Biochemist: Which surface of the sulfurtransferase TusA, from Hyphomicrobiales, does this antibody Fv cover? Here are the sequences.

Target: MTDAPPVLDLSGLKCPLPVLRTRKALRGLEPGAQLTVLCTDPVSVIDIPHLVTQEGDRLVSQGRDEGVFRFTIEKGGA

Starting Fv: VH: QVQLVQSGGGVVQPGRSLKLSCLASGYTFTDYPMNWVKQRPGRGLEWIGRINPKYLVIHYNQDFKDRFTISRDKSKNTLYLQMNSLRPEDTAVYYCAREDNDGLDDWGQGTLVTVSS VL: DIQMTQSPSTLSASVGDRVTITCKASENIDDDVSWYQQKPGKAPKLLIYGASTLQTGVPSRFSGSGSGTDFTLTISSLQPDDFATYYCGQILLIPYTFGQGTKVEVK

A model of the two together, with the target as the first chain:
């Protein structure tokens, strides 16, 4: 992979849309592929990591900058 | 009624700059992401980039990232595309488009940029 | 990046025909495809989003279907106003991408 992970920009969206959109995107990925998710709803700090665990995927990193939360997720093998 | 009124195009020489404008009305400007889309004569649609005008989250197609900058002025309900170091292949119609419901639901009328010596 | 491939590139049809245009995504995008109509000298117009949801004001002869990677736009009975170029696009993952277009012409 020569490029940064594709980005799902969910800024401005509120619960439950960030989780629903992230789940949808994750289920379309091949194992080992990565996805970066951007959120602004504070509930996402809890809900996105929880979703990642539910899907059997891996949270590679997370951070925040000026009210934007960033999650990098790697699709698991099963 | 949603309207996106574009301006700022024209004929310029290679290496010059232009700043395109897209004036939004009929809705709350900061509630919707905005996109720029390029269409070369006789060709398809090419996405340039996207801005969330509330949070200033900006993304670019890598082909344009070095020369094109997206910005906005919330007080004027206006989206901008700054195009630098223009090349003949930048000759195209440029559209601004509002994003909603997983689609680009409203488009400006397009701005023609012609880059020729 | 997700490539969107349309077929056919050009389609000749008569008023009253059933027209079918296909769009294939290089990766699973579930139902996150949108369809646009563009006439010469005009901006694109959103017809369908979410693969099958008709945008307000779009005639009911337009419909969309599909999920995953294979999507279809159908015009049930082509009208004179429907001769145009049609694009599929995905705005799920950045960078956003469009199909190359399908021109529907008078037979």
């Amino acid at each position: 992979m020569t490029d940064a992970p594709p980005v799902l920009d969910l800024s401005g969206l509120k619960c439950p849309l960030p989780v629903l959109r992230t789940r949808k995107a994750l289920r379309g990925l091949e194992p080992g592929a990565q996805l970066t998710v951007l959120c602004t709803d504070p509930v996402s700090v809890i809900d996105i990591p929880h979703l990642v665990t539910q899907e059997g995927d891996r949270l590679v990193s997370q951070g925040r900058d000026e009210g934007v939360f960033r999650f990098t997720i790697e699709k698991g093998g099963a | 009624q949603v309207q996106l009124v574009q301006s700022g195009g024209g004929v310029v020489q290679p290496g010059r700059s232009l700043k395109l404008s897209c004036l939004a009305s009929g809705y709350t400007f900061t509630d919707y992401p905005m996109n720029w889309v390029k269409q070369r004569p006789g060709r398809g649609l090419e996405w340039i980039g996207r801005i969330n005008p509330k949070y200033l989250v900006i993304h670019y197609n890598q082909d344009f990232k070095d020369r094109f900058t997206i910005s906005r002025d919330k007080s004027k309900n206006t989206l901008y595309l700054q195009m630098n170091s223009l090349r003949p292949e930048d000759t195209a119609v440029y559209y601004c488009a509002r994003e909603d419901n997983d689609g680009l639901d409203d488009w400006g009328q397009g701005t023609l940029v012609t880059v020729s010596s | 990046d997700i490539q969107m491939t349309q077929s056919p590139s050009t389609l000749s049809a008569s008023v009253g025909d059933r027209v079918t245009i296909t769009c294939k995504a290089s990766e699973n995008i579930d139902d996150d495809v949108s369809w646009y109509q563009q006439k010469p000298g005009k901006a694109p117009k959103l017809l369908i989003y979410g693969a099958s949801t008709l945008q307000t004001g779009v005639p009911s002869r337009f419909s969309g279907s599909g999920s995953g990677t294979d999507f279809t736009l159908t015009i049930s009975s082509l009208q004179p106003d429907d001769f145009a170029t049609y694009y599929c696009g995905q705005i799920l993952l950045i960078p956003y991408t469009f199909g190359q277009g399908t021109k529907v012409e008078v037979k």

Structural biologist: It covers a strand, nearby loops and one side of a helix. The heavy chain meets the target's Asp9, Ser11, Gly12, Thr40 and Arg21. The light chain lies over Pro6, Val7 and Leu8, and reaches Lys24 and Gly28 on the helix. Numbering runs sequentially along each chain, not by an antibody scheme. All structures and binding effects here are computed, and none is measured.

Biochemist: Compare each mutant with the parent, the best design so far. How does heavy-chain Asn52 to His, in CDR-H2, alter the interaction?

Structural biologist: The predicted interaction is enhanced, and this mutant becomes the parent. Asn hydrogen-bonds to the target's Ser11, including its backbone, whereas His rests against that residue. A broad ring may suit this loop better than a small amide.

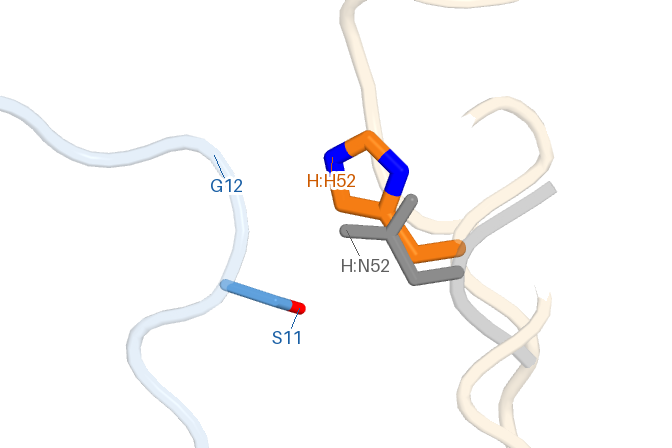
Heavy-chain Asn52 to His near Ser11 and Gly12, with the old side chain gray, the new one orange and target residues blue. Dashes in these pictures mark polar contacts in a single prediction; the discussion ignores those that don't recur across predictions.

Biochemist: With heavy-chain Asp102 to Gln and light-chain Leu93 to Tyr together, would it lose grip?

Structural biologist: No, its modelled grip tightens, and both mutations carry forward. In CDR-H3, Gln gives up the salt bridge to the target's Arg21 and only grazes Lys24. In CDR-L3, Tyr keeps Leu's contacts with the target's Pro6 and Leu8 and adds Leu35. Heavy-chain Tyr55 loses the target's Ser11, and light-chain Asn28 its Gly28. Wider hydrophobic coverage could help, but neither mutation can take the credit alone.

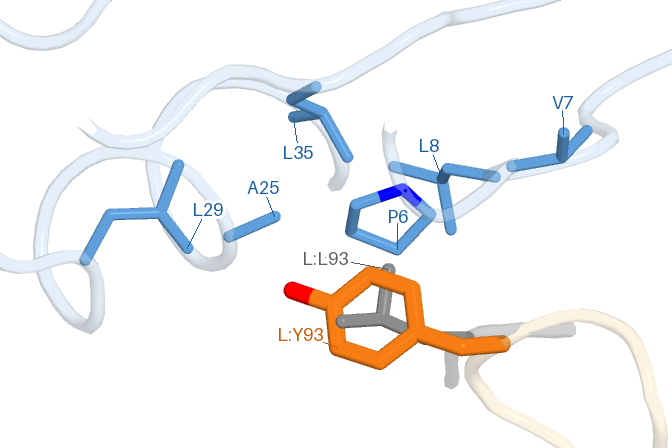
Light-chain Leu93 to Tyr, with the target's Pro6, Leu8 and Leu35.

Biochemist: Does light-chain Tyr93 to Lys, with Ile94 to Leu, make it bind better?

Structural biologist: No, predicted binding is far worse. Lys hydrogen-bonds to the target's Ala25 backbone and still touches Leu35, but abandons Pro6 and Leu8. Leu keeps Ile's contact and backbone hydrogen bond with the target's Val7. Among other shifts, light-chain Asp32 loses its salt bridge to the target's Lys24, while light-chain Asp30 gains one to Arg27. A charge on a greasy patch is a plausible cost, though the mutations aren't separated.

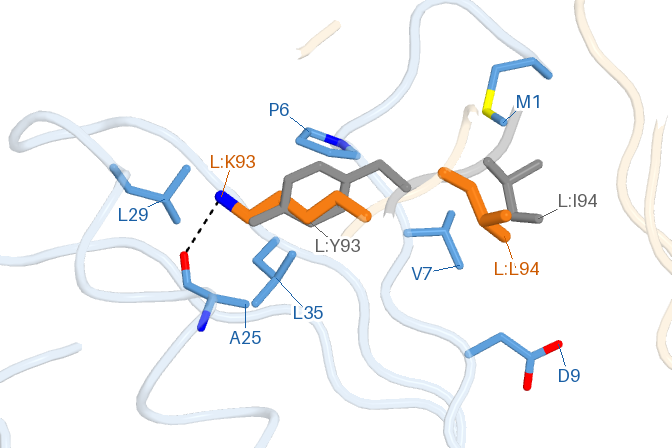
Light-chain Tyr93 to Lys and Ile94 to Leu, with the target's Pro6, Val7, Ala25 and Leu35.

Biochemist: What does light-chain Asp30 to Asn, in CDR-L1, do to the interaction?

Structural biologist: It is expected to strengthen it, and this is the new parent. Asp forms a salt bridge with the target's Lys24; Asn stays against that residue and hydrogen-bonds to its backbone. Light-chain Asn28 also regains the target's Gly28, with a hydrogen bond to its backbone. Unlike a carboxylate, an amide can donate to a carbonyl, which may seat this loop better on the helix.

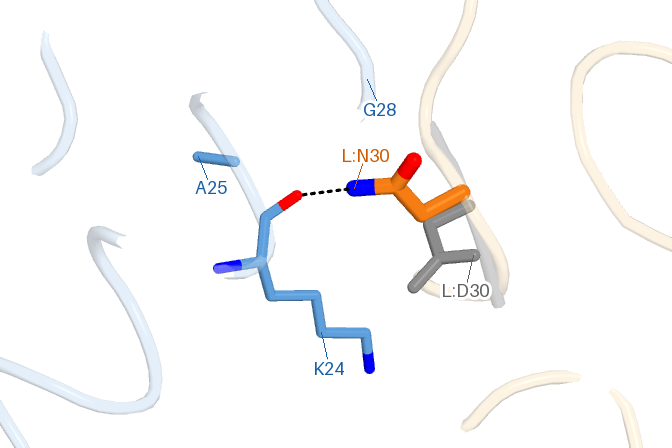
Light-chain Asp30 to Asn, with the target's Lys24, Ala25 and Gly28.

Biochemist: If light-chain Tyr93 goes back to Leu, does the grip loosen?

Structural biologist: No, the computed grip stays about the same, so the parent keeps Tyr. Leu covers the target's Pro6 and Leu8 but misses Leu35, while light-chain Leu92 picks up Leu8. Either hydrophobic side chain seems adequate, so reaching Leu35 doesn't clearly explain the earlier gain.

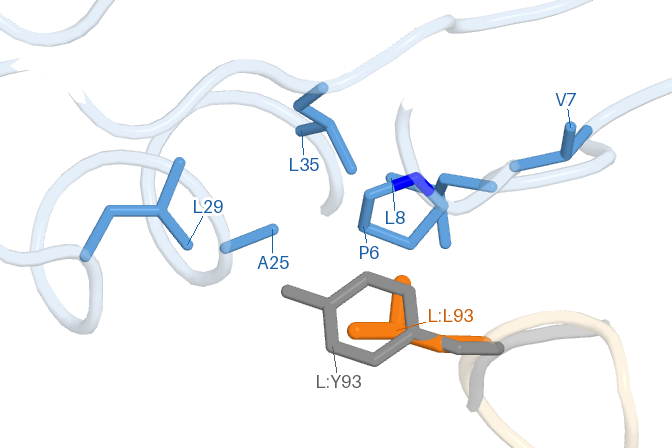
Light-chain Tyr93 to Leu, with the target's Pro6, Leu8 and Leu35.

Biochemist: Is binding better with heavy-chain Asn101 to His plus Gln102 to Asp?

Structural biologist: No, it is predicted to be about the same, and the parent stays. Asn has no consistent contact, whereas His meets the target's Leu13 and hydrogen-bonds through its own backbone to Arg21. Asp turns Gln's faint contact with that arginine into a salt bridge. The added contacts don't explain the flat result, though shedding water from polar groups may offset them.

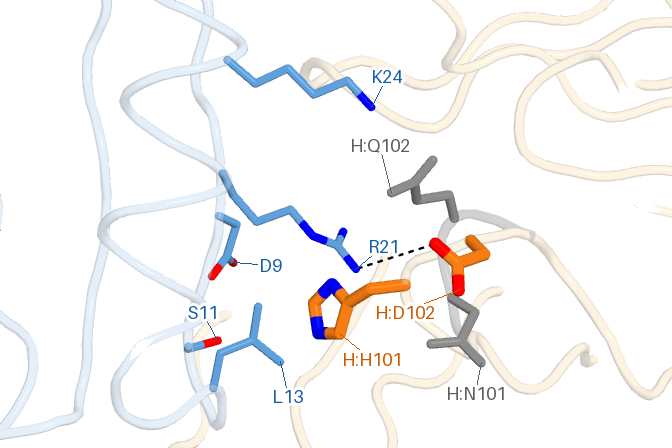
Heavy-chain Asn101 to His and Gln102 to Asp, with the target's Leu13 and Arg21.

Biochemist: How does returning heavy-chain His52 to Asn affect the interaction?

Structural biologist: The modelled interaction is greatly diminished. Asn recovers its hydrogen bonds to the target's Ser11, but the ring's fit against Ser11 and Gly12 is gone. This agrees with the forward mutation and suggests that covering the loop matters more than those bonds.

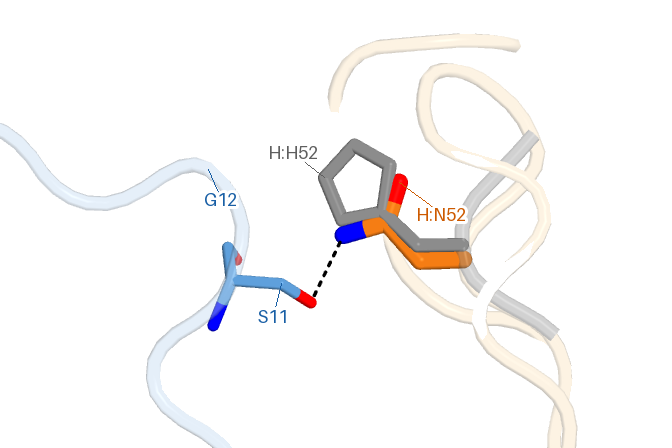
Heavy-chain His52 to Asn, with the target's Ser11 and Gly12.

Biochemist: Would a heavy-chain Tyr55 to Leu mutant lose its hold?

Structural biologist: Yes, its predicted hold loosens sharply. In CDR-H2, Tyr lies against the target's Gly12 and Thr40; Leu keeps Thr40 but trades Gly12 for Ser11. Heavy-chain His52 also loses the target's Ser11, and heavy-chain Val57 its Val68. Glycine leaves the backbone exposed, and a flat ring probably covers it better than a branched chain.

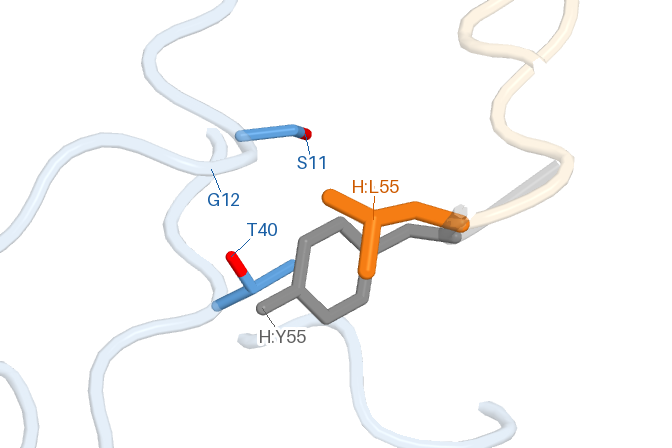
Heavy-chain Tyr55 to Leu, with the target's Ser11, Gly12 and Thr40.

Biochemist: Does light-chain Tyr93 to Asn, together with Ile94 to Leu, improve binding?

Structural biologist: No, computed binding is much worse. The parent's residues cover the target's Pro6, Val7, Leu8 and Leu35, but the mutant can't be placed reliably, so its contacts are unknown. A short polar side chain may fit that patch poorly, although the Leu mutation could contribute too.

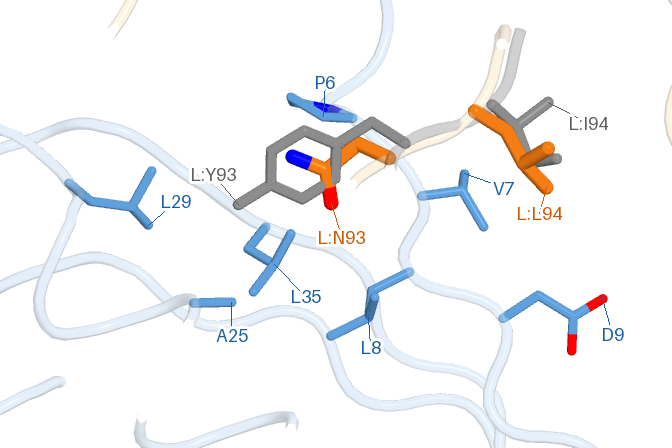
Light-chain Tyr93 to Asn and Ile94 to Leu, with the target's Pro6, Val7, Leu8 and Leu35.

Biochemist: How does light-chain Asp32 to Tyr, in CDR-L1, change the interaction?

Structural biologist: The predicted interaction is diminished. Asp only brushes the target's Lys24, while Tyr lies against Lys24 and Arg21 and hydrogen-bonds to the arginine. Those gains don't account for the decline. Perhaps a negative charge near these basic residues helps even without close contact.

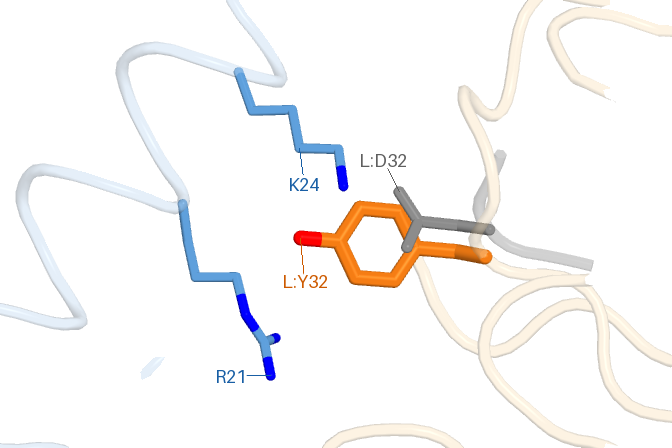
Light-chain Asp32 to Tyr, with the target's Arg21 and Lys24.

Biochemist: Would light-chain Tyr93 to Gln, on its own, cost grip?

Structural biologist: Yes, the expected grip is far looser. Gln keeps the target's Pro6 but loses Leu8 and Leu35. With light-chain Ile94 untouched, this isolates the position, and suggests that an amide is a poor partner for these leucines.

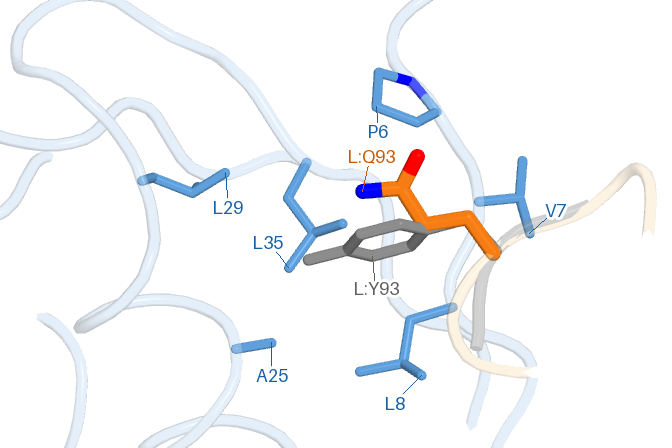
Light-chain Tyr93 to Gln, with the target's Pro6, Leu8 and Leu35.

Biochemist: Does light-chain Tyr93 to Asp bind any better?

Structural biologist: No, it is predicted to bind far worse. No dependable arrangement emerges, so I can't say what replaces Tyr's contacts with the target's Pro6, Leu8 and Leu35. Burying a carboxylate against nonpolar side chains would probably be costly.

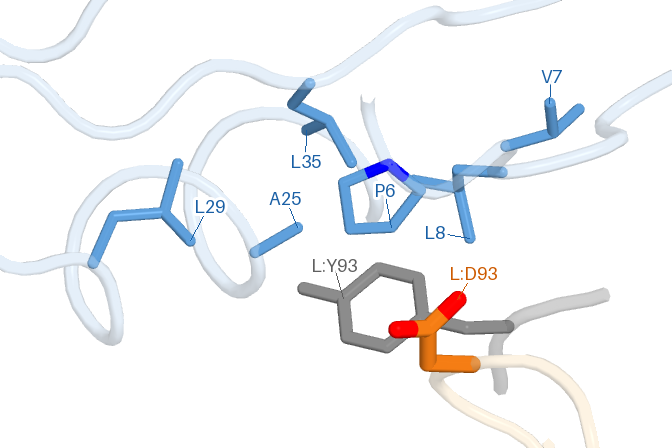
Light-chain Tyr93 to Asp, with the target's Pro6, Leu8 and Leu35.

Biochemist: What is the effect of light-chain Asp31 to Glu?

Structural biologist: It leaves the modelled interaction essentially unaltered, so Asp stays. Both acids form a salt bridge from CDR-L1 to the target's Lys24. The flexible lysine presumably accommodates the extra methylene.

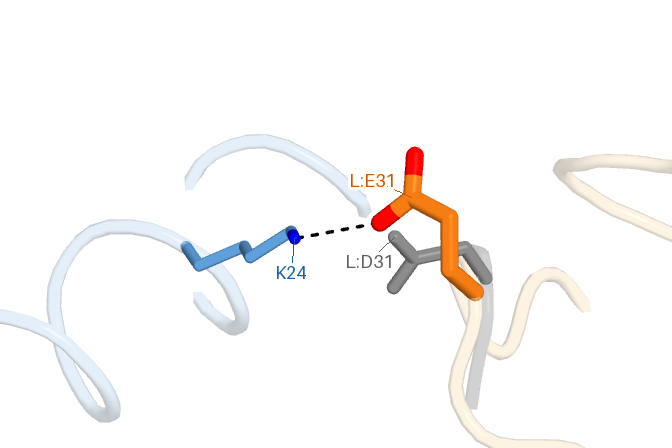
Light-chain Asp31 to Glu, with the target's Lys24.

Biochemist: If light-chain Tyr93 becomes Arg, does the grip slip?

Structural biologist: Yes, the computed grip weakens greatly. Arg reaches the target's Pro6 and Leu35 but misses Leu8, which Tyr and Leu both touch. Length evidently can't substitute for a hydrophobic surface, and the charged tip may add a penalty.

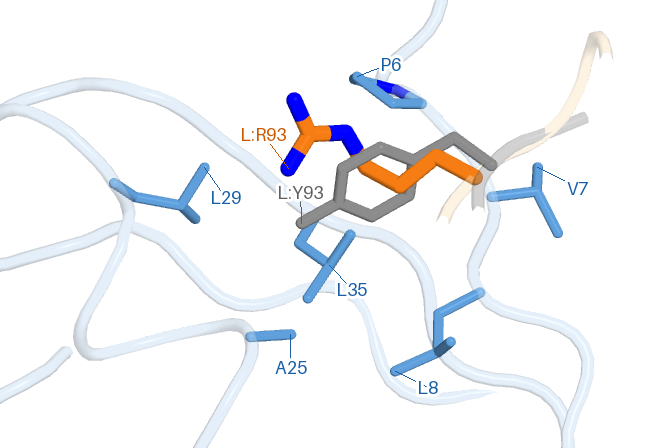
Light-chain Tyr93 to Arg, with the target's Pro6, Leu8 and Leu35.

Biochemist: Does heavy-chain His59 to Tyr, in CDR-H2, raise binding?

Structural biologist: No, predicted binding falls a long way. His sits against the target's Asp9 and hydrogen-bonds to it. Tyr touches Asp9 and adds Val7 and Leu38, but loses the bond. Leaving that carboxylate covered and short of a partner may outweigh the extra contact.

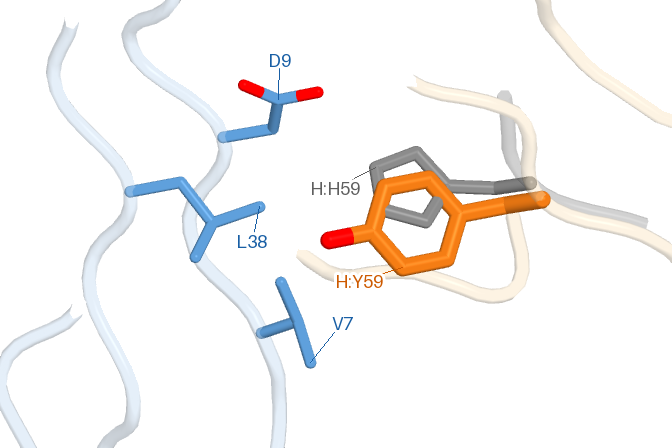
Heavy-chain His59 to Tyr, with the target's Val7, Asp9 and Leu38.

Biochemist: How does light-chain Asn30 to Tyr alter the interaction?

Structural biologist: The expected interaction is much weaker. Tyr spreads over the target's Lys24, Ala25 and Gly28, replacing Asn's hydrogen bond to the Lys24 backbone with bonds to the backbone of the other two. Meanwhile light-chain Asn28 loses the target's Gly28 entirely, and heavy-chain His59 fits less closely against its Asp9. The bulky ring may be displacing a useful neighbor.

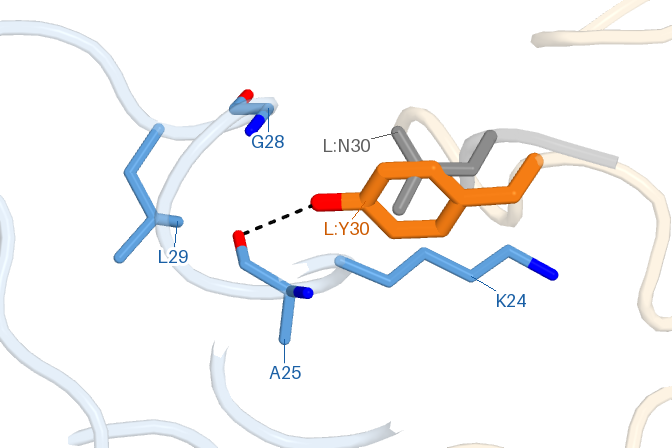
Light-chain Asn30 to Tyr, with the target's Lys24, Ala25 and Gly28.

Biochemist: Which design comes out best overall?

Structural biologist: The one carrying heavy-chain Asn52 to His and Asp102 to Gln, with light-chain Asp30 to Asn and Leu93 to Tyr. It is predicted to bind far better than the starting Fv, and its interface is modelled with confidence.

Final Fv: VH: QVQLVQSGGGVVQPGRSLKLSCLASGYTFTDYPMNWVKQRPGRGLEWIGRIHPKYLVIHYNQDFKDRFTISRDKSKNTLYLQMNSLRPEDTAVYYCAREDNQGLDDWGQGTLVTVSS VL: DIQMTQSPSTLSASVGDRVTITCKASENINDDVSWYQQKPGKAPKLLIYGASTLQTGVPSRFSGSGSGTDFTLTISSLQPDDFATYYCGQILYIPYTFGQGTKVEVK

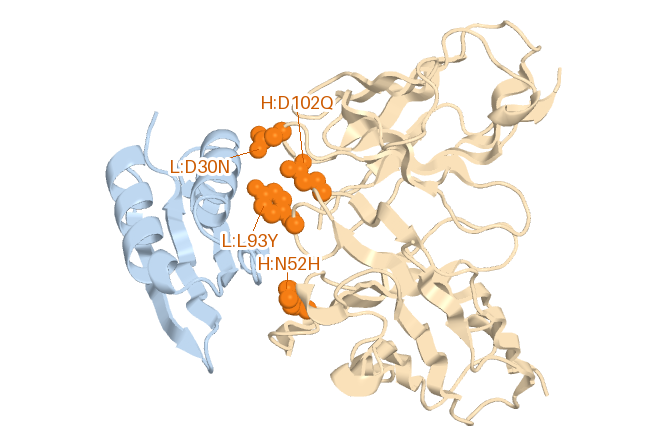
The whole final complex, with the target pale blue, the binder pale orange and side chains that differ from the start as orange spheres.

Biochemist: So what does this target want from a binder?

Structural biologist: The predictions favor rings over its Ser11 and Gly12 loop, supplied by heavy-chain His52 and Tyr55, and a hydrogen bond to its Asp9 from heavy-chain His59. Over its Pro6 and Leu8, they favor hydrophobic Tyr or Leu at light-chain 93. On its helix, they favor a small amide at light-chain 30, leaving room for light-chain Asn28, and accept either acid at light-chain 31 facing the target's Lys24.

Heavy-chain Arg50 also pairs with the target's Asp9, and light-chain Ile94 bonds backbone to backbone with its Val7, though neither is varied alone. A salt bridge to the target's Arg21 appears dispensable.

The predictions argue against charged or amide side chains at light-chain 93, against Asn at heavy-chain 52 or Leu at heavy-chain 55, and against Tyr at heavy-chain 59 or light-chain 30 or 32, where touching more of the target comes with weaker modelled binding.